Designing a Minibinder Against a DNA-Binding Protein

The target, a DNA-binding protein: MTKAELIAVIAERAELNKAQAKLALDVVLDSVTESLRNGDEVRLVGFGSFIPVSRPAGTARNPRTGETVKRPASRSARFKMGEGLKKALN

The starting binder: MSDEELVDELIEKVKEENPELYDFFNRVMRRDLLKMVRKVRKEEGEKSAKFLLGKVEDVLEILLDIFGEKAANS

A model of the two together, with the target as the first chain:
């Protein structure tokens, strides 16, 4: 499902126009992104949690050349399912 | 009402009516809710800003249902 398709579903179900649906969707997405950038967990009770993960800068070997290269620090997130989502899946 | 007061009013309503979402609205979304309210008030007026602000909880619940449905049906 693309973002445009998601906006259309939200617009229909919330009785908004697409511009309004996009603004509301972006509030949710941007706020989750910023929380994770700051290292803060995002808890959605009944659904799950987004847990920020940081990997510090370091070194690694290039598997093709064997050369040692520096890796920059990186950020990611893990999703931990809550009981409500587990129940919906099963 | 100020933009901040509109957002605070929504968050207090969420706390009373749907306390499971209170932390998300108050801690996670507050800043971006304020940005949205400011943009919509400037472009369309306070009535439009308050209307859209009142729909954000519905939008969130729709998103969570969509992701739950997609996960269950995949």
């Amino acid at each position: 499902m693309t973002k445009a398709e998601l906006i259309a579903v939200i617009a229909e179900r919330a009785e908004l126009n697409k511009a309004q649906a996009k603004l509301a969707l972006d509030v949710v997405l941007d706020s989750v992104t910023e929380s994770l950038r700051n290292g803060d967990e995002v808890r959605l009770v009944g659904f799950g949690s987004f847990i920020p993960v940081s990997r510090p800068a370091g070194t690694a070997r290039n598997p093709r050349t064997g050369e040692t290269v520096k890796r920059p620090a990186s950020r990611s997130a893990r999703f931990k399912m809550g009981e409500g989502l587990k129940k919906a899946l099963n | 009402m100020s933009d901040e007061e509109l957002v605070d009013e929504l968050i207090e309503k969420v706390k009373e009516e749907n306390p499971e979402l209170y932390d998300f609205f108050n801690r996670v979304m507050r800043r971006d809710l304020l940005k949205m309210v400011r943009k919509v008030r400037k472009e369309e007026g306070e009535k439009s800003a308050k209307f859209l602000l009142g729909k954000v909880e519905d939008v969130l619940e729709i998103l969570l249902d969509i992701f739950g449905e997609k996960a269950a049906n995949s």

All structures and binding outcomes here come from computational prediction, and none has been measured.

What does D32R+V56M do to the starting binder? Its D32 lies against target V27, S31 and the like-charged D30, while V56 makes no lasting contact. Predicted binding is improved, and this design becomes the reference, the best so far, on which new trials build. R32 forms a salt bridge with target E34, and M56 reaches target A24 and V27. The added hydrophobic contact or the charge pairing could be responsible.

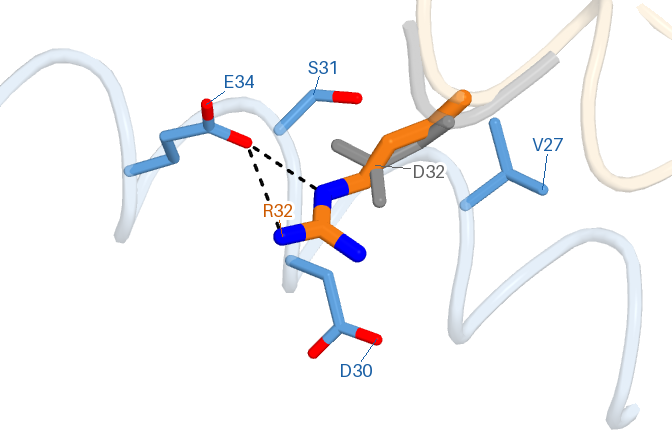
D32R beside target V27, D30, S31 and E34, with the old side chain gray, the new one orange and the target's residues blue. Throughout, dashed lines are the polar contacts of just the one model drawn; the text follows the consensus of the predictions, so the two can differ.

How does L60M+E69G fare, when binder L60 touches target L44 and E69 has no persistent partner? The pair is predicted to stabilize the complex and joins the reference. M60 contacts target V28, binder F67 gains target L6, and G69 stays unengaged. Flexible methionine may fit this hydrophobic surface better, though its effect is not isolated.

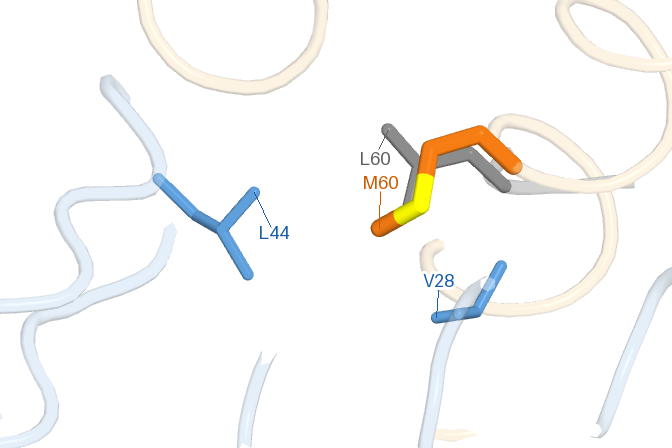
L60M with target V28 and L44.

What about R32H+I62W? Binder R32 pairs with target E34, and I62 rests against target R13 and A14. Predicted binding is reduced. H32 hydrogen-bonds to target S31 and E34 in place of the salt bridge, while W62 keeps R13 but loses A14. The bulky indole may fit poorly against that helix.

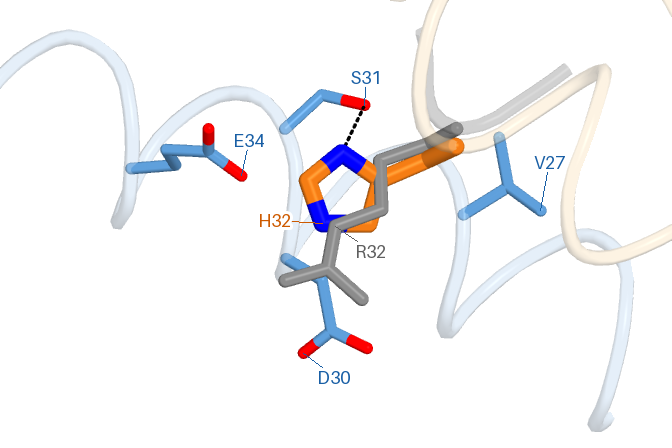
R32H with target V27, D30, S31 and E34.

Does L21F+M36L matter, given that binder L21 only grazes target L44 and M36 covers target L23 and V27? It is predicted to destabilize the complex. F21 finds no lasting partner, and L36 keeps methionine's neighbors. Other binder residues even gain contacts, so the contacts leave this result unexplained.

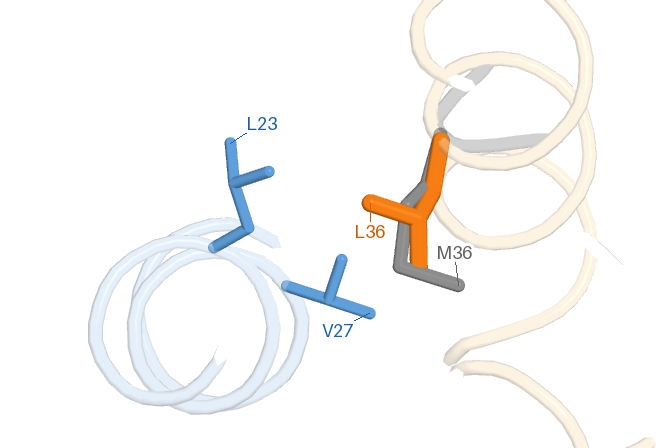
M36L with target L23 and V27.

What follows from M29R+V40L? Binder M29 sits against target V28 and S31, and V40 brushes target L23. Predicted binding is greatly reduced. L40 settles against L23, but R29 disengages and binder R31 loses its salt bridge to target E34. A charged group is probably ill suited to the largely nonpolar spot that methionine filled.

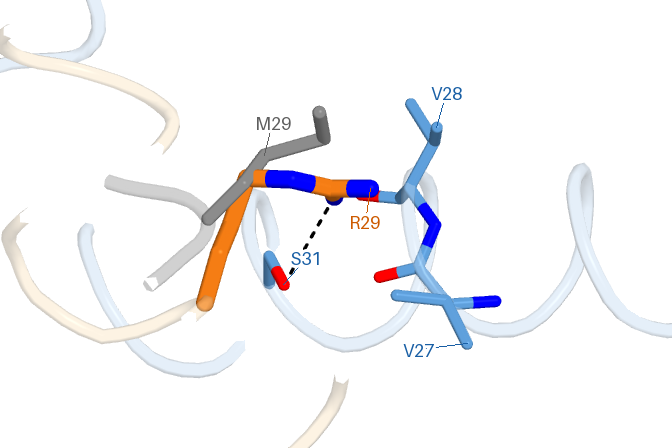
M29R with target V27, V28 and S31.

How does the complex respond to L63F+I66M, where binder L63 nestles among target I10, L25 and V28, and I66 meets target M1, L6 and V9? Predicted binding is reduced. M66 keeps the same partners, while F63 gains target L6 and L29 but loses I10. The ring may be the wrong shape for this site, despite being hydrophobic.

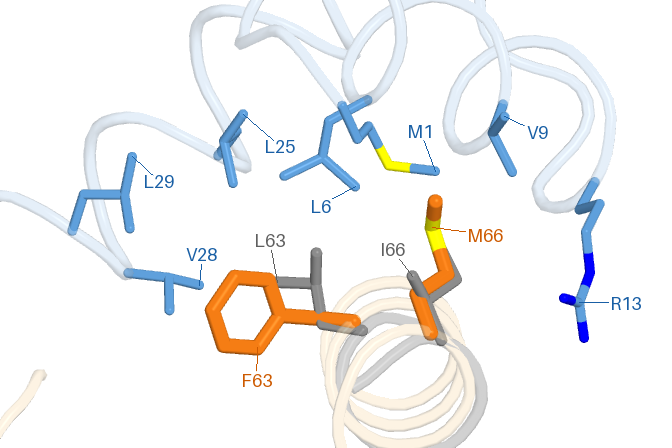
L63F+I66M with target M1, L6, V9, R13, L25, V28 and L29.

What would R32Q+M36F do to binder R32's salt bridge with target E34 and M36's contact with target L23 and V27? The combination is predicted to destabilize the complex. Q32 hydrogen-bonds to E34 and F36 keeps both partners, but binder L52 loses target L16 and L23. The rigid ring may nudge nearby side chains out of place.

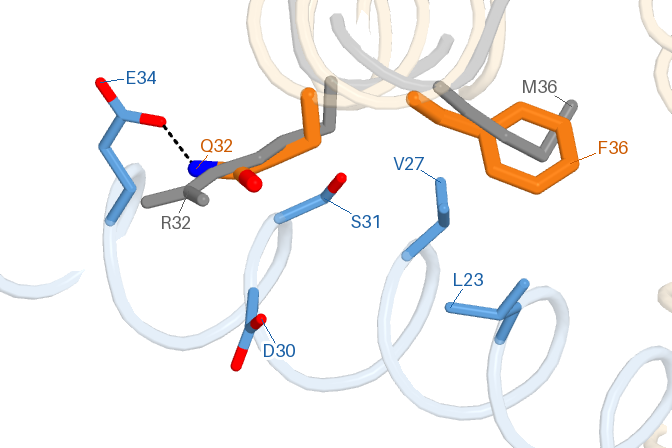
R32Q+M36F with target L23, V27, D30, S31 and E34.

What happens with F24A+I62K? Binder F24 lies among target V28, V32, V42 and L44, and I62 against target R13 and A14. Predicted binding is sharply reduced. A24 only skims L44, likely leaving a hydrophobic hollow empty. Binder K62 puts a positive charge beside target R13, whose salt bridge with binder D65 disappears, so both mutations may contribute.

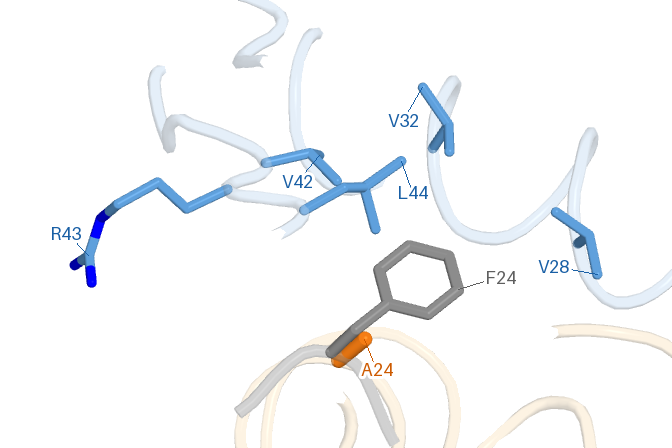
F24A with target V28, V32, V42, R43 and L44.

And with F24Y+R31S+V40T+M56F? Besides F24 in its hollow, this involves binder R31, paired with target E34; V40, just reaching target L23; and M56, on target A24 and V27. The set is predicted to strongly destabilize the complex. Y24 stays in the hollow and hydrogen-bonds to the backbone of target V28, S31 loses E34, and T40 and F56 keep the old contacts. Burying a hydroxyl or losing the salt bridge could be costly.

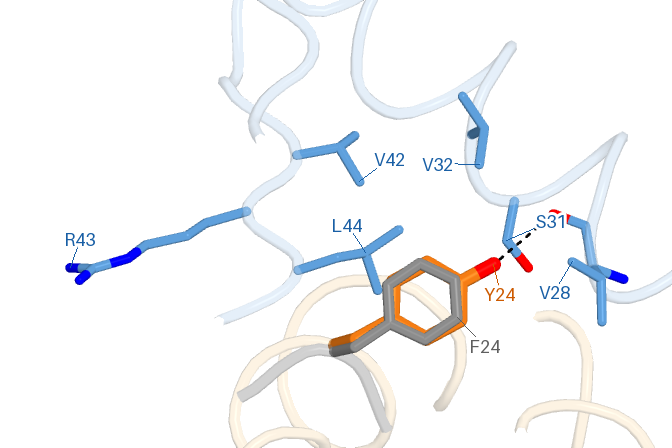
F24Y with target V28, S31, V32, V42, R43 and L44.

Where does V28N+I62E+L64W+G68V lead? Binder V28 touches target S31 and V42, I62 touches target R13 and A14, and L64 touches target F47, which G68 only grazes. Predicted binding is reduced, despite new polar bonds: N28 to target S35 and the E41 backbone, E62 to R13, and W64 to the target V45 backbone. V68 meets F47, but binder R27 loses its hydrogen bond to E41. The new bonds may not repay the cost of stripping water from polar groups.

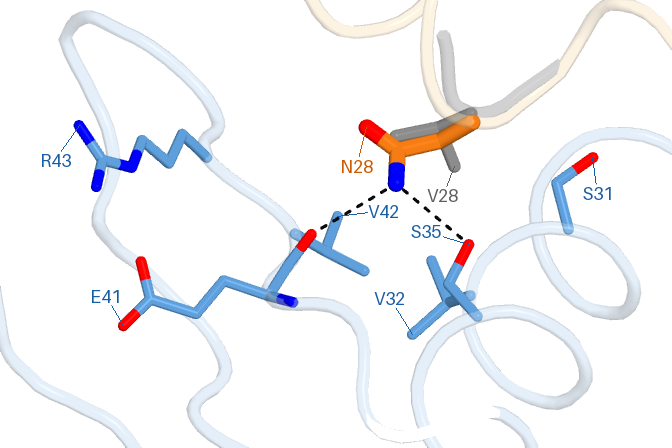
V28N with target S31, V32, S35, E41, V42 and R43.

How about E20D+F24P, with binder E20 against target V45 and F24 in the hollow beside target L44? These mutations are predicted to destabilize the complex. D20 retains V45, but P24 makes only glancing contact with target R43 and L44. Proline probably leaves the hollow unfilled and may also strain the binder's helix.

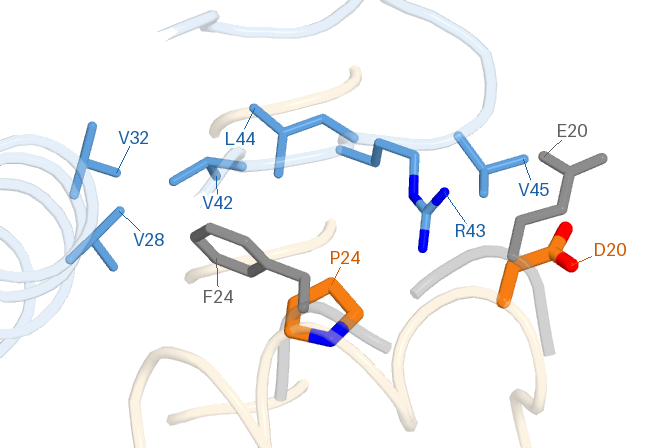
F24P+E20D with target V28, V32, V42, R43, L44 and V45.

What comes of V28D+M29Q+M36L+G68F? Binder V28 and M29 flank target S31, touching target V42 and V28 respectively; M36 covers target L23 and V27; and G68 lies close to target F47. Predicted binding is much reduced. D28 hydrogen-bonds to target N38, and Q29 to target S31 and S35, both giving up their valine partners. L36 keeps its contacts, and F68 meets F47 while binder F67 loses it. Trading hydrophobic contact for polar bonds again seems a poor exchange.

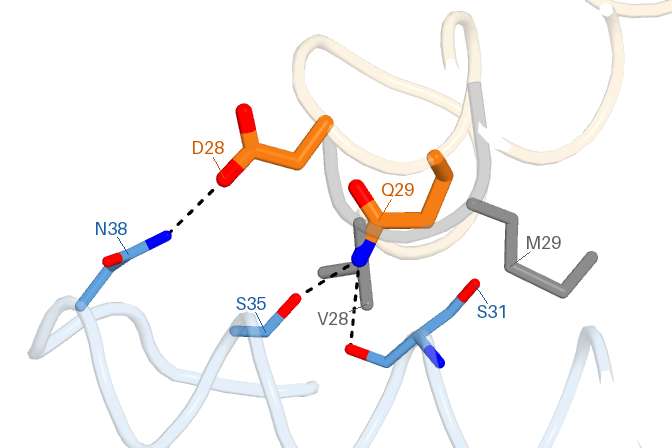
V28D+M29Q with target S31, S35 and N38, the old binder laid onto the new pose.

What is the effect of R32E+F67L, given that binder R32 pairs with target E34 and F67 spans target L6 and F47? Predicted binding is essentially unchanged, and the reference stays. E32 sits near the like-charged target D30, binder R31 also loses its bridge to E34, and L67 keeps only F47. Unless the mutations offset each other, these salt bridges matter less than they appear to, which points toward M56 in the first trial.

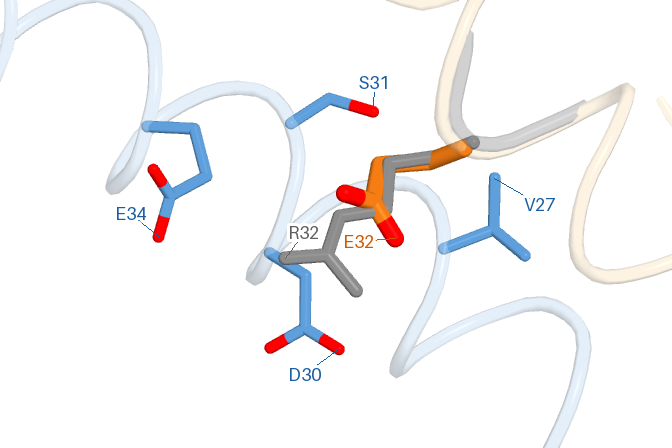
R32E with target V27, D30, S31 and E34.

What does L63K+F67E bring, when binder L63 contacts target I10, L25 and V28, and F67 contacts target L6 and F47? It is predicted to destabilize the complex severely. The variant has no reliably modelled placement, so its contacts cannot be read. Placing charges against this hydrophobic surface is the likely cause.

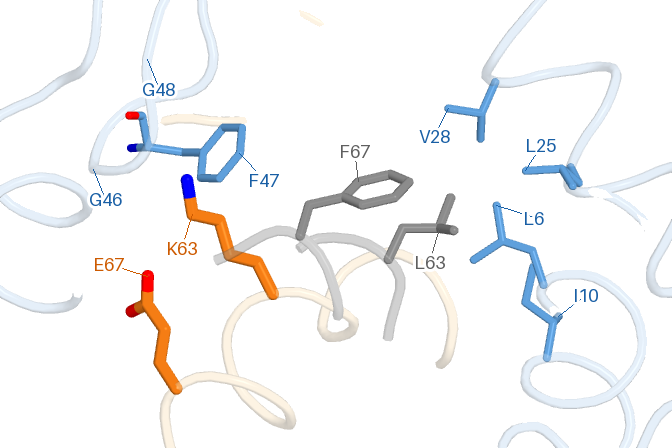
L63K+F67E laid onto the earlier design's pose, with target L6, I10, L25, V28, G46, F47 and G48.

How does E20Q+L52M+I66T+A71Y compare? Binder E20 touches target V45, L52 touches target L16, Q20 and L23, I66 touches target M1, L6 and V9, and A71 has no regular partner. Predicted binding is improved, and all four mutations enter the reference. Binder Q20 keeps V45, M52 loses L16, T66 retains only M1, and Y71 reaches target G46. Binder I62 and L63 also gain target I10 and L6 respectively. The helix may seat better, or the tyrosine may extend the interface, but no single mutation can be credited.

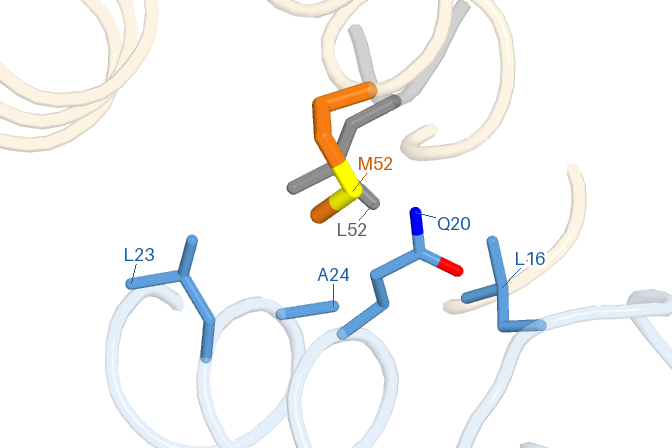
L52M with target L16, Q20, L23 and A24.

What does F24E+M60F+D65F+G68I do? In the new reference, binder F24 fills its hollow, M60 touches target V28 and L44, D65 pairs with target R13, and G68 is near target F47. Predicted binding is greatly reduced. E24 contacts only target R43 and L44, F60 loses L44, F65 disengages, and I68 meets F47. The charge at 24 is a likely contributor, since every replacement of F24 has accompanied a predicted loss.

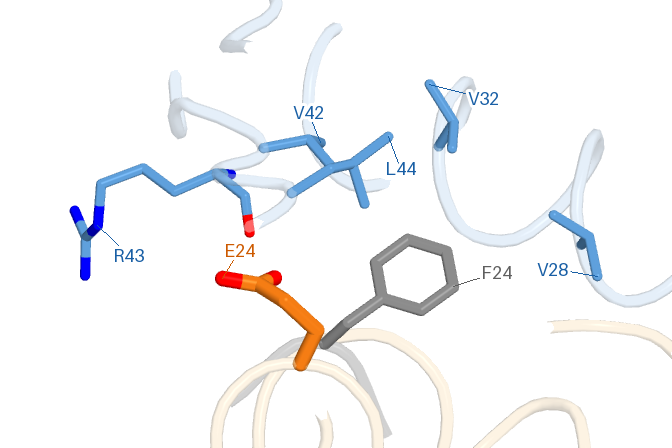
F24E with target V28, V32, V42, R43 and L44.

What about R27L+L64I+F67Y+Y71A? Binder R27 hydrogen-bonds to the backbone of target E41, L64 touches target F47, F67 touches target L6 and F47, and Y71 lies on target G46. A large destabilization of the complex is predicted. Y67 keeps its partners, but L27, I64 and A71 all disengage, and binder M60 loses target L44. The binder seems to loosen its hold along the target's strands.

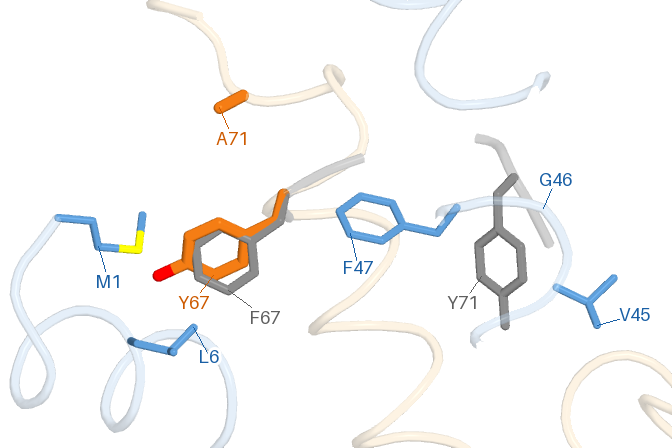
F67Y+Y71A with target M1, L6, V45, G46 and F47.

Does L53A+D58K make a difference, when neither binder residue has a lasting target contact? Predicted binding is about unchanged, so the pair is not kept. A53 remains unengaged, and K58 touches target A14, a peripheral contact that apparently adds little.

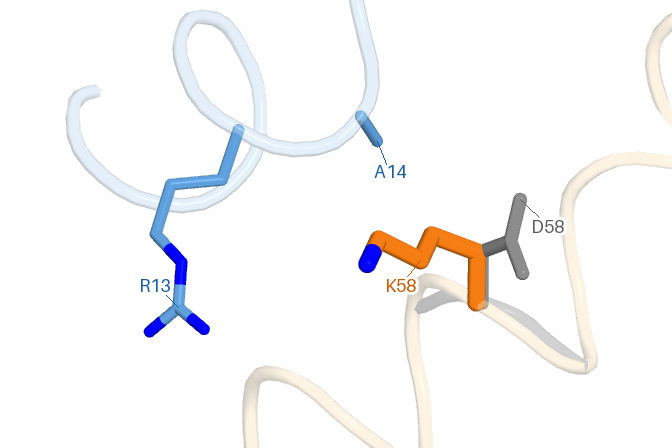
D58K with target R13 and A14.

The best design overall carries E20Q+D32R+L52M+V56M+L60M+I66T+E69G+A71Y. Its interface is modelled with confidence, and its predicted binding is greatly improved over the start.

Its sequence: MSDEELVDELIEKVKEENPQLYDFFNRVMRRRLLKMVRKVRKEEGEKSAKFMLGKMEDVMEILLDTFGGKYANS

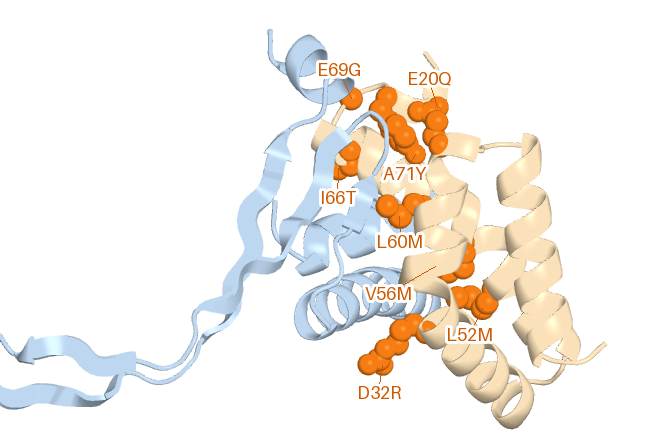
The whole final complex, with the target pale blue, the binder pale orange and side chains that differ from the start as orange spheres.

What, then, does this target want? Because mutations came in groups, the lessons for single positions are inferences. The predictions favor a hydrophobic core: phenylalanine at binder 24 among target V28, V32, V42 and L44; leucine at 63 near target I10 and L25; and valine at 28, methionine at 29 and isoleucine at 62. Flexible methionines at binder 36, 52, 56 and 60 suit the target surface from L23 to V28. Target F47 is well served by leucine at binder 64 and phenylalanine, or perhaps leucine, at 67.

Around that core, the predictions favor keeping binder R27 at the target E41 backbone, D65 beside target R13 and Y71 on target G46, while the salt bridges to target E34 look less essential. They disfavor charged or polar groups in the core, smaller residues at binder 24, and added bulk at 36, 62, 63 or 68, even when such changes create new contacts.